# Nanobody swaps against a putative phosphatase from a BD1-7 clade bacterium

The nanobody covered a patch of helices and adjoining loops on a putative phosphatase from a BD1-7 clade bacterium. This surface combined hydrophobic side chains, exposed loop backbone and several charged groups.

Target sequence: MDTLTQSLQEFVVFDFDNTIVAMDTATSFHEWLIRRSVWRSAAIVPAFPLMQMLRKFDTSRKWGLNIGCYLATVNQAGALADLMNEFIADVFVPKRPVFVEALAVIDQHRQAGRHVVVISGCPQWLLDPVVEALALPVDQVIGSTSAEQNDARLLDILCYGEAKLDLARDAGLNFAYCHSCYSDCLSDLPMLLQSRYPFLVNLAEEDRVALPDDIAARIECLAWQETIKAVPDALQ

Starting nanobody: QVQLVESGGGLVQPRGSLRLSCAASGFTISKANFSWYRQAPGKEREMVSTIHVVFDIVNYSDSVKGRFTISRDNAKNTVYLHMNSLKPEDTAVYYCNAYNYRLDPWGQGTQVTVSS

Predicted complex (target, then binder):
């Protein structure tokens, strides 16, 4: 296959959590795993302050996340595929978490012939089947990498901040052809600013105030308000 | 093995009706999105209607809104396009496309001709 031909197609990038879906997917799954176990539930309580402190800094964020990953997955790494399928079918999809506006925008880019890419901090092994179960009309999905260590499944390369660009480039994406990029948070500014048309979706007020004026002039802010609702009997 | 087969096209008079069928094999329609496209001679292919089957969200192009209805029958593994109030400008080859993550098959198309 001619690599130059592939790199000429325009693409668009979406963050996943709090951009396409109105929740944090990996956090929800790990919490669900922890709450199913009395000992995991007890163990997370003293660990929580350390986890939150470590997650605030770039150099320690992965370690903070991996405390949660360890407590959620230790001694059950071999069962994670079945547990994940249960969570997706019984908890995640029934919440109908997708923003209506996200589906419309994705469809518009597909109809314009653009390659649609999801780039997310969510672990790849969880992100792939979630995207598949929601039947999202996307072409490529890039998440954090993981490794099995001490009978737990832990993050290896965290797809966050600058690392999102590195992982996307390793997957064959040339950001000279990035038409639009959508995200909910300022940690994604390195990736957002590589696109022709950057968008911040549902940006929190404290982050709006923190956004430098010169950067704010380059970014369009969007408000995506409604997730997909269950259809009432009378309106079907 | 994954295949879409359109049927139900034909010649119809203005203001007439047709139902197009898109029968899927090799996968379950409940796990994919579907679009109908059409292409008139000398024109670019255009979207007519879409359905996101997981959440039952449907969309129509402005040119067909109110006249066409997309629907599905999971038991028959088939998606339909109900076309009413047909106009000569609806004359085209109609294509069915199924898509989700890692799936993008197309049918061969079915001709719809609305006489003038």
């Amino acid at each position: 296959m001619d690599t130059l031909t592939q790199s000429l197609q325009e693409f668009v990038v979406f963050d996943f959590d709090n951009t396409i879906v109105a929740m944090d997917t990996a956090t929800s799954f790990h919490e669900w795993l922890i709450r199913r176990s009395v000992w995991r539930s007890a163990a997370i309580v003293p660990a929580f302050p350390l986890m939150q402190m470590l997650r605030k800094f770039d150099t320690s964020r992965k370690w903070g996340l991996n405390i949660g990953c360890y407590l959620a997955t230790v001694n059950q790494a071999g069962a994670l595929a079945d547990l994940m399928n249960e969570f997706i079918a019984d908890v995640f999809v029934p919440k109908r978490p997708v923003f209506v506006e996200a589906l419309a925008v994705i469809d518009q880019h597909r109809q314009a012939g653009r390659h649609v890419v999801v780039i997310s901090g969510c672990p790849q092994w969880l992100l792939d089947p979630v995207v598949e179960a929601l039947a999202l009309p996307v072409d490529q999905v890039i998440g954090s990498t993981s490794a099995e260590q001490n009978d737990a499944r832990l993050l290896d390369i965290l797809c966050y901040g600058e690392a999102k660009l590195d992982l996307a480039r390793d997957a064959g994406l040339n950001f000279a052809y990035c038409h639009s990029c959508y995200s909910d948070c300022l940690s994604d500014l390195p990736m957002l600013l590589q696109s022709r048309y950057p968008f911040l979706v549902n940006l929190a007020e404290e982050d709006r105030v923190a956004l430098p004026d010169d950067i704010a002039a380059r970014i369009e802010c969007l408000a995506w308000q409604e997730t997909i609702k269950a259809v009432p009997d009378a309106l079907q | 093995q994954v295949q879409l087969v359109e049927s139900g096209g034909g010649l119809v008079q203005p203001r007439g009706s047709l139902r197009l069928s898109c029968a899927a094999s090799g996968f379950t329609i409940s796990k994919a999105n579907f679009s109908w496209y059409r292409q008139a001679p000398g024109k670019e292919r255009e979207m007519v209607s879409t359905i996101h089957v997981v959440f039952d969200i449907v969309n129509y192009s402005d040119s067909v809104k109110g006249r066409f209805t997309i629907s599905r029958d999971n038991a028959k593994n088939t998606v339909y396009l109900h076309m009413n109030s047909l106009k000569p400008e609806d004359t085209a080859v109609y294509y069915c496309n199924a898509y989700n993550y890692r799936l993008d098959p197309w049918g061969q198309g079915t001709q719809v001709t609305v006489s003038s």

All structures and outcomes here were computed rather than measured, so real binding may differ. Numbering runs sequentially along each chain, without an antibody scheme.

At the start, the binder's CDR2 loop lay against target Leu103, Leu134 and Ile228, while CDR3 reached target Arg110, Asp128 and the loop around Pro137.

## N100S

With N100S, the complex was predicted to form far more readily than with the starting design. In CDR3, Asn100 had rested against target Ala135, whereas serine only grazed the target loop from Ala135 to Val138. Binder Arg102 gained a backbone hydrogen bond to target Val138, although binder His52 lost its bond to target Leu134. The smaller side chain may have let CDR3 settle against the loop. This mutant became the current lead.

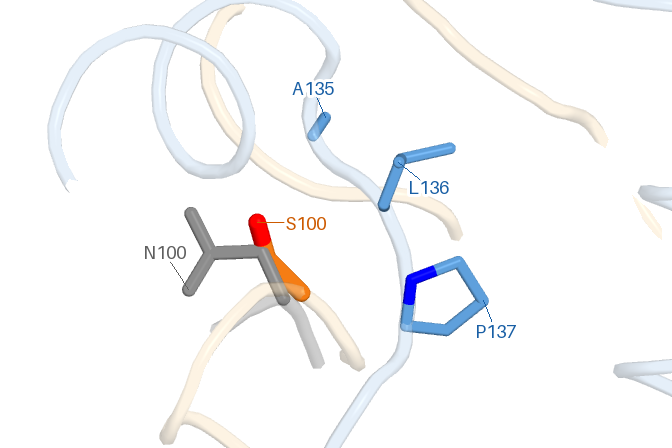
N100S beside target Ala135, Leu136 and Pro137, with the old side chain gray, the new one orange and target residues blue. The close-ups each come from a single predicted structure, whose polar contacts are dashed; the description keeps to bonds found in a majority of the models.

## H52M and R102I

The H52M/R102I mutant was compared with the current lead, and its predicted binding was much worse. Binder His52 had touched target Leu103, and Arg102 had bonded to the target's Val138 backbone. No reliable pose emerged, so the cost of replacing these polar side chains could not be traced to either swap. Both were dropped.

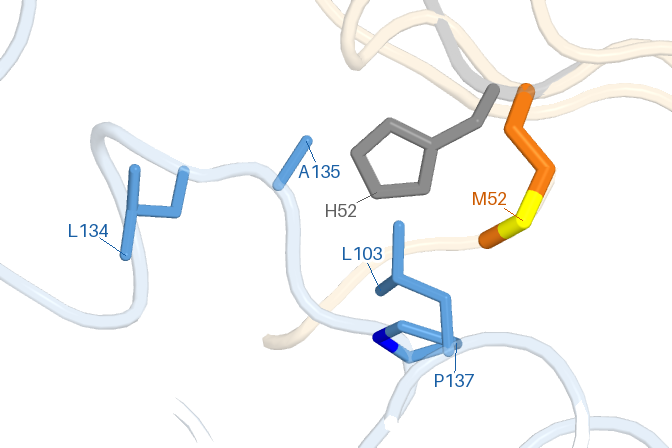
H52M with target Leu103, Leu134, Ala135 and Pro137.

## N33T and I57L

Built into the current lead, N33T and I57L roughly preserved predicted binding. In CDR1, threonine kept asparagine's hydrogen bond to the target's Ala135 backbone and added contact with Pro137. In CDR2, leucine still met target Ile228 and also reached Leu103. However, the pose shifted, and binder Tyr101 lost its backbone bond to target Leu136. Gains and losses seemed to cancel, and neither swap was kept.

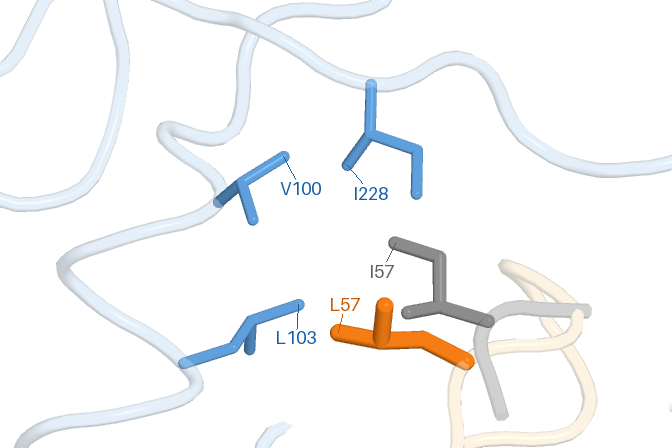
I57L with target Val100, Leu103 and Ile228.

## D56G and R102L

D56G with R102L was flagged for a predicted loss of affinity. Binder position 56, in CDR2, only skimmed the target's C-terminal tail as either residue. Leu102 lacked the backbone hydrogen bond that Arg102 had made with target Val138. That offered a plausible explanation, though the swaps were not tested apart. The current lead stood.

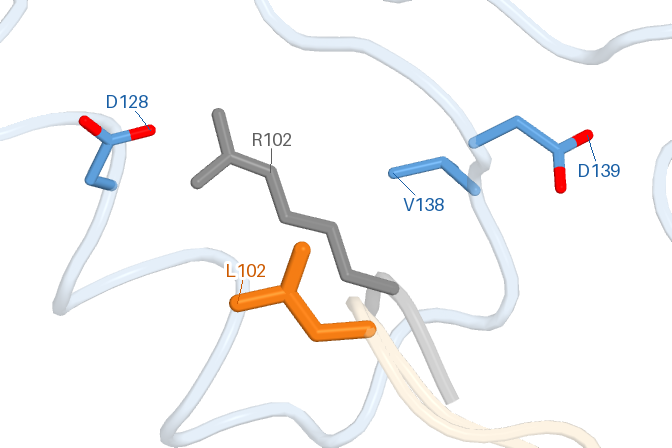
R102L with target Asp128, Val138 and Asp139.

## V54W and Y99D

V54W with Y99D, set against the current lead, left a large predicted advantage with the lead. Binder Val54 had nestled against target Leu134 and Ala135, and binder Tyr99 against target Arg110 and Pro137. Tryptophan may have crowded CDR2, or aspartate may have removed useful ring packing from CDR3. The mutant could not be placed confidently and was discarded.

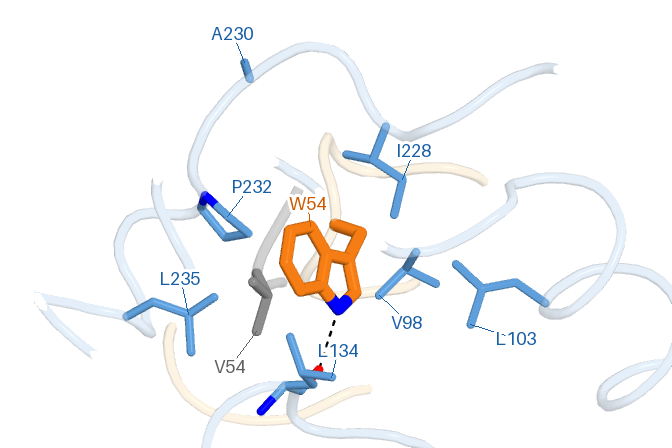
V54W with target Val98, Leu103, Leu134 and Ile228.

## F55L

After F55L, the complex was expected to form about as readily as the current lead's. In CDR2, leucine retained the ring's contacts with target Arg96 and Val98, traded Leu134 for Leu103 and added a backbone hydrogen bond to Arg96. An aliphatic side chain apparently suited this largely hydrophobic patch too. Phe55 stayed.

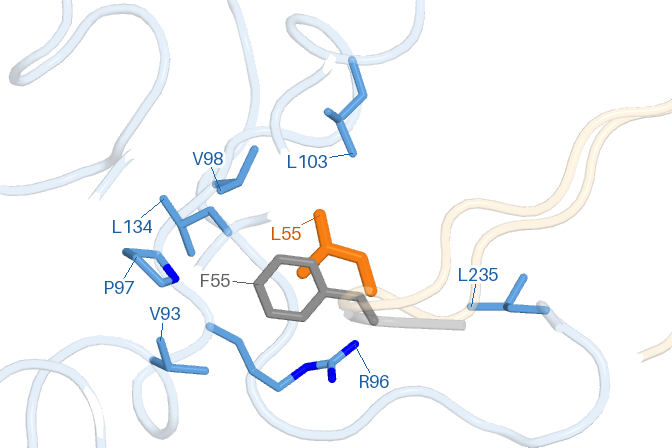
F55L with target Arg96, Val98, Leu103 and Leu134.

## Y101R and D104V

Scored against the current lead, Y101R/D104V had far poorer predicted binding. In CDR3, Tyr101 had hydrogen-bonded to target Asp128 and Leu136 while lying against Val131, Glu132, Val138 and Val141. Binder Asp104 had formed a salt bridge with target Arg110, which valine could not supply. With no trustworthy pose, either swap could have been responsible, and neither was retained.

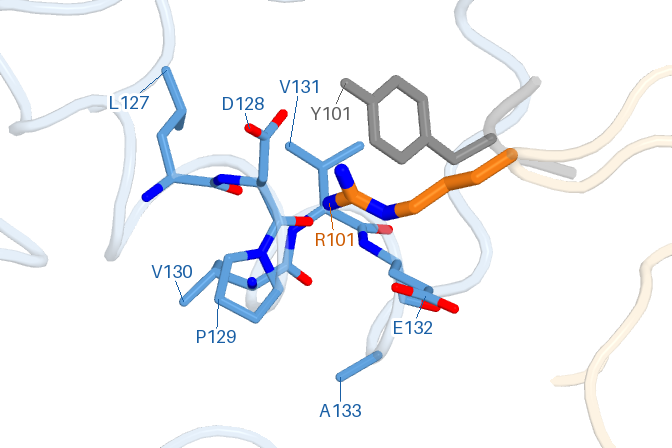
Y101R laid onto the earlier design's pose, near target Asp128, Val131 and Glu132.

## S30N and Y99F

Introduced into the current lead, S30N and Y99F tightened predicted binding. Position 30, in CDR1, had no stable target contact before or after. Binder Phe99 lay against target Arg110 and Pro137 just as tyrosine had, suggesting that the hydroxyl was dispensable. The contacts did not explain the gain, and both swaps went forward in the new lead.

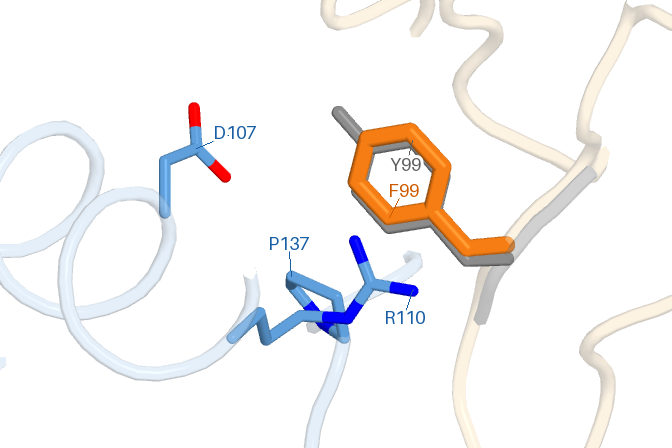
Y99F with target Asp107, Arg110 and Pro137.

## K31W and Y101E

The flag on K31W with Y101E was a large predicted affinity loss. In CDR1, Lys31 had only brushed target Ala135, whereas binder Tyr101 had been extensively engaged. Glutamate would have removed its ring and brought negative charge near target Asp128 and Glu132. That remained an inference, since the pose was uncertain and tryptophan might also have interfered. The pair was dropped.

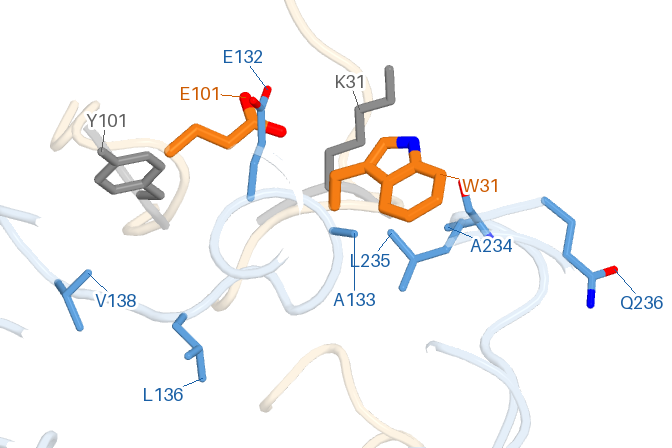
Y101E and K31W laid onto the earlier design's pose, with target Glu132, Leu136, Val138 and Leu235.

## N30S and V54A

Between N30S/V54A and the current lead, predicted binding favored the lead. Binder position 30 again made no lasting contact. Alanine at binder position 54 gave up valine's packing against target Leu134 and Ala135, leaving only glancing contacts. Lost hydrophobic contact was a likely cause, but the reversal at position 30 could also have contributed. Asn30 and Val54 stayed.

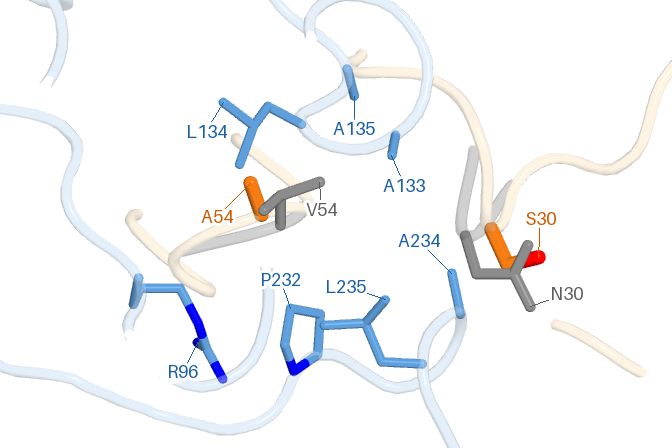
V54A and N30S with target Arg96, Leu134, Ala135 and Pro232.

## H52N

With H52N alone, the complex was predicted to form far less readily. In the current lead, His52 had leaned on target Leu103 and hydrogen-bonded to Asp107. Asparagine bonded to the target's Ala135 backbone instead, and the pose moved. Binder Tyr101 lost its backbone bond to target Leu136, and binder Asp104 its salt bridge to target Arg110. This CDR2 histidine therefore seemed to help position CDR3 as well, and it was retained.

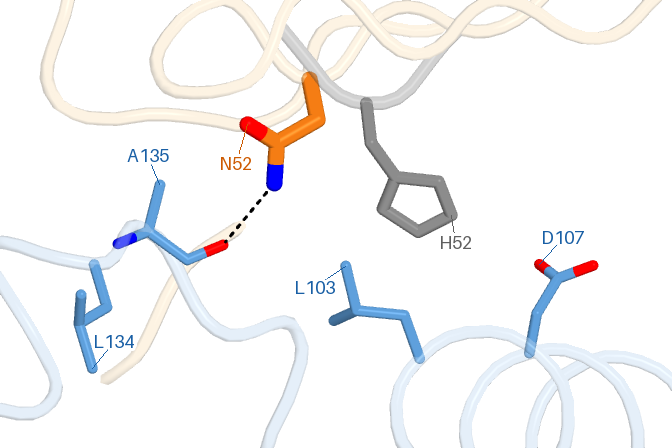
H52N with target Leu103, Asp107, Leu134 and Ala135.

## Y101R

Y101R was assessed alone against the current lead, and its computed binding was much weaker. Arginine formed a salt bridge with target Asp128 and still touched Val141. It lost tyrosine's packing against target Val131, Glu132 and Val138, along with the backbone bond to Leu136. A complementary charge apparently could not replace the ring's fit, so Tyr101 stayed.

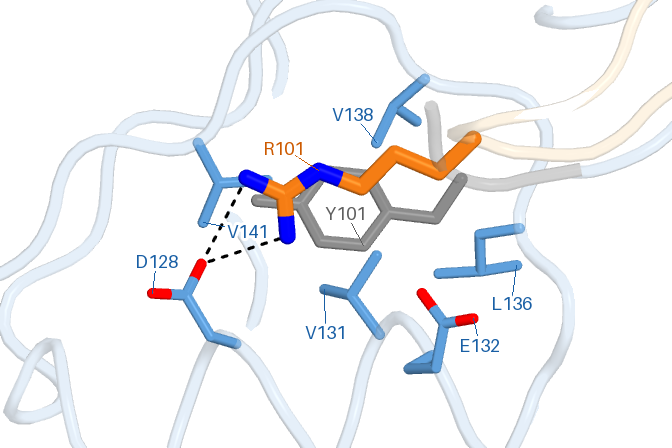
Y101R with target Asp128, Val131, Glu132, Leu136, Val138 and Val141.

## K31T and F99M

Placed in the current lead, K31T and F99M sharply loosened predicted binding. Binder position 31 still only grazed target Ala135. Met99 kept the ring's target partners, Arg110 and Pro137, and added Val138, which binder Tyr101 stopped touching. A flexible chain may have supported CDR3 less well than a ring, but the contacts did not explain so large a drop. Neither swap advanced.

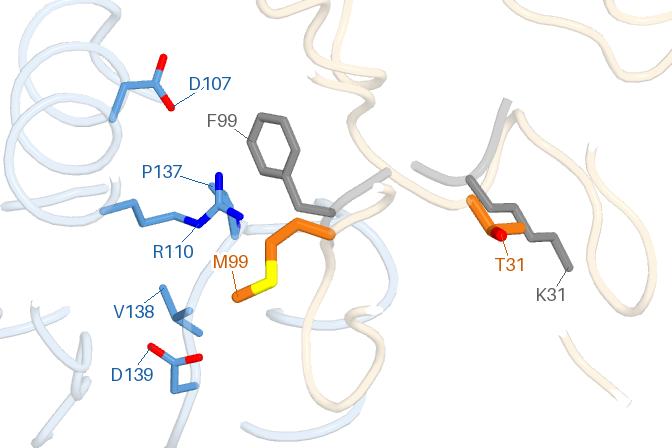
F99M and K31T with target Arg110, Pro137 and Val138.

## H52F and F55D

H52F with F55D drew a flag for a steep fall in predicted affinity. Binder Phe52 touched target Leu103 and Asp107 but could not make histidine's hydrogen bond. Binder Asp55 lost the packing against target Arg96, Val98, Leu134 and Ile228, and its CDR2 neighbors lost some contacts while gaining others. The missing bond and a charge at a hydrophobic patch were both plausible causes. The current lead stood.

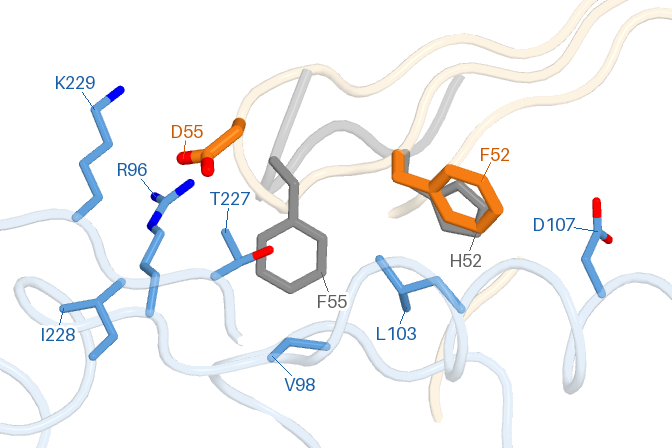
F55D and H52F with target Arg96, Val98, Leu103, Asp107 and Ile228.

## N97Q and S100D

N97Q/S100D versus the current lead gave the lead a wide margin in predicted binding. In CDR3, Asn97 had lightly touched target Arg110, and Ser100 had skimmed the target loop around Pro137. A larger, charged aspartate might have fitted poorly there, but no dependable pose was available to separate the effects. Both swaps were dropped.

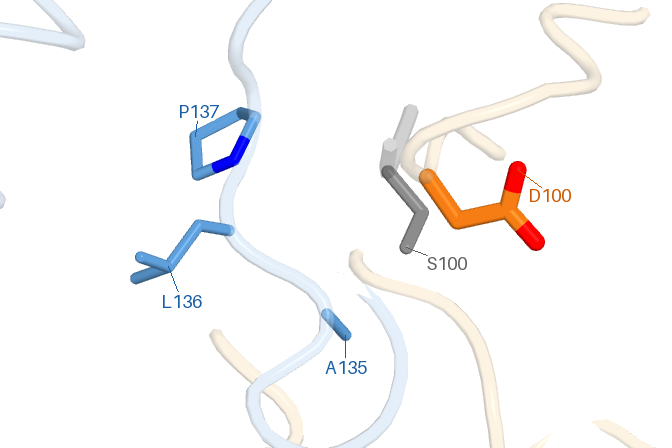
S100D with target Ala135, Leu136 and Pro137.

## K31V

With K31V, the complex was expected to form about as readily as before. Lysine and valine each made only marginal contact with target Ala135, so this CDR1 side chain probably contributed little. The current lead kept Lys31.

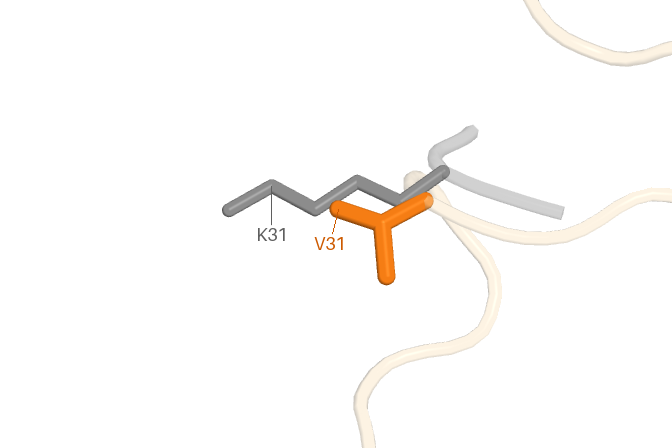
K31V, with no target residue near enough to be drawn.

## I57V and N59F

Compared with the current lead, I57V/N59F was judged better in predicted binding. In CDR2, Val57 kept isoleucine's contact with target Ile228 and added Leu103. Binder Asn59 had lacked a steady partner, whereas phenylalanine covered target Val100, Leu103 and Ala104. Binder His52 and Phe55 also gained packing. Burying this hydrophobic helix face probably helped, although neither swap was isolated. Both were carried forward.

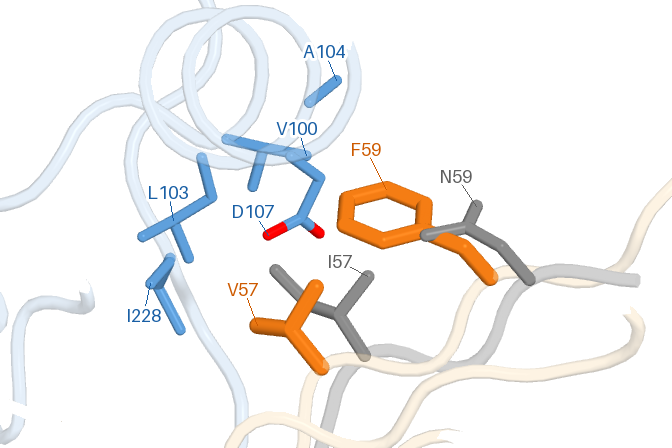
I57V and N59F with target Val100, Leu103, Ala104 and Ile228.

## The final design and what the target favored

The best design carried S30N, I57V, N59F, Y99F and N100S. It was predicted to bind far better than the start, with a confidently modelled interface.

Final nanobody: QVQLVESGGGLVQPRGSLRLSCAASGFTINKANFSWYRQAPGKEREMVSTIHVVFDVVFYSDSVKGRFTISRDNAKNTVYLHMNSLKPEDTAVYYCNAFSYRLDPWGQGTQVTVSS

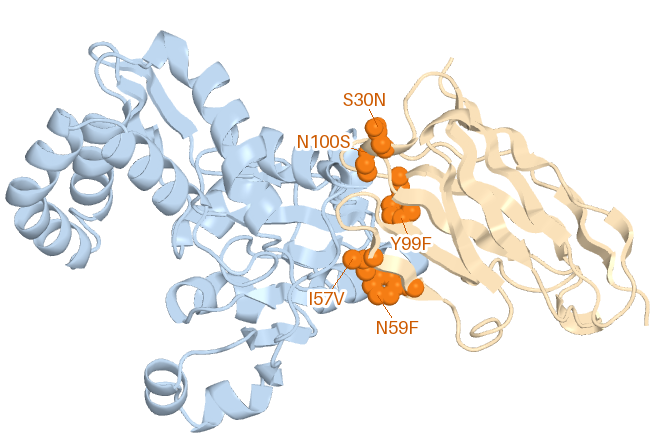
The final complex, with the target pale blue, the binder pale orange and side chains that differ from the start as orange spheres.

In CDR3, the predictions favored tyrosine at 101, combining ring packing with hydrogen bonds to target Asp128 and Leu136. They also favored a small serine at 100 and an aromatic ring at 99, over target Arg110 and Pro137. Binder Arg102 and Asp104 formed salt bridges with target Asp128 and Arg110 in the final model, though neither was tested alone.

In CDR2, the predictions favored histidine at 52, which both packed and hydrogen-bonded to target Asp107. Around it they preferred hydrophobic side chains: valine at 54, phenylalanine or leucine at 55, and Val57 together with Phe59 over target Leu103.

The clearest swaps to avoid were H52N and Y101R, each predicted to be very costly alone. New acidic residues at binder positions 55, 99, 100 and 101 also accompanied large predicted losses, though always alongside another swap. Overall, the predictions favored covering more of the target's hydrophobic helix face while preserving the binder's His52 and Tyr101.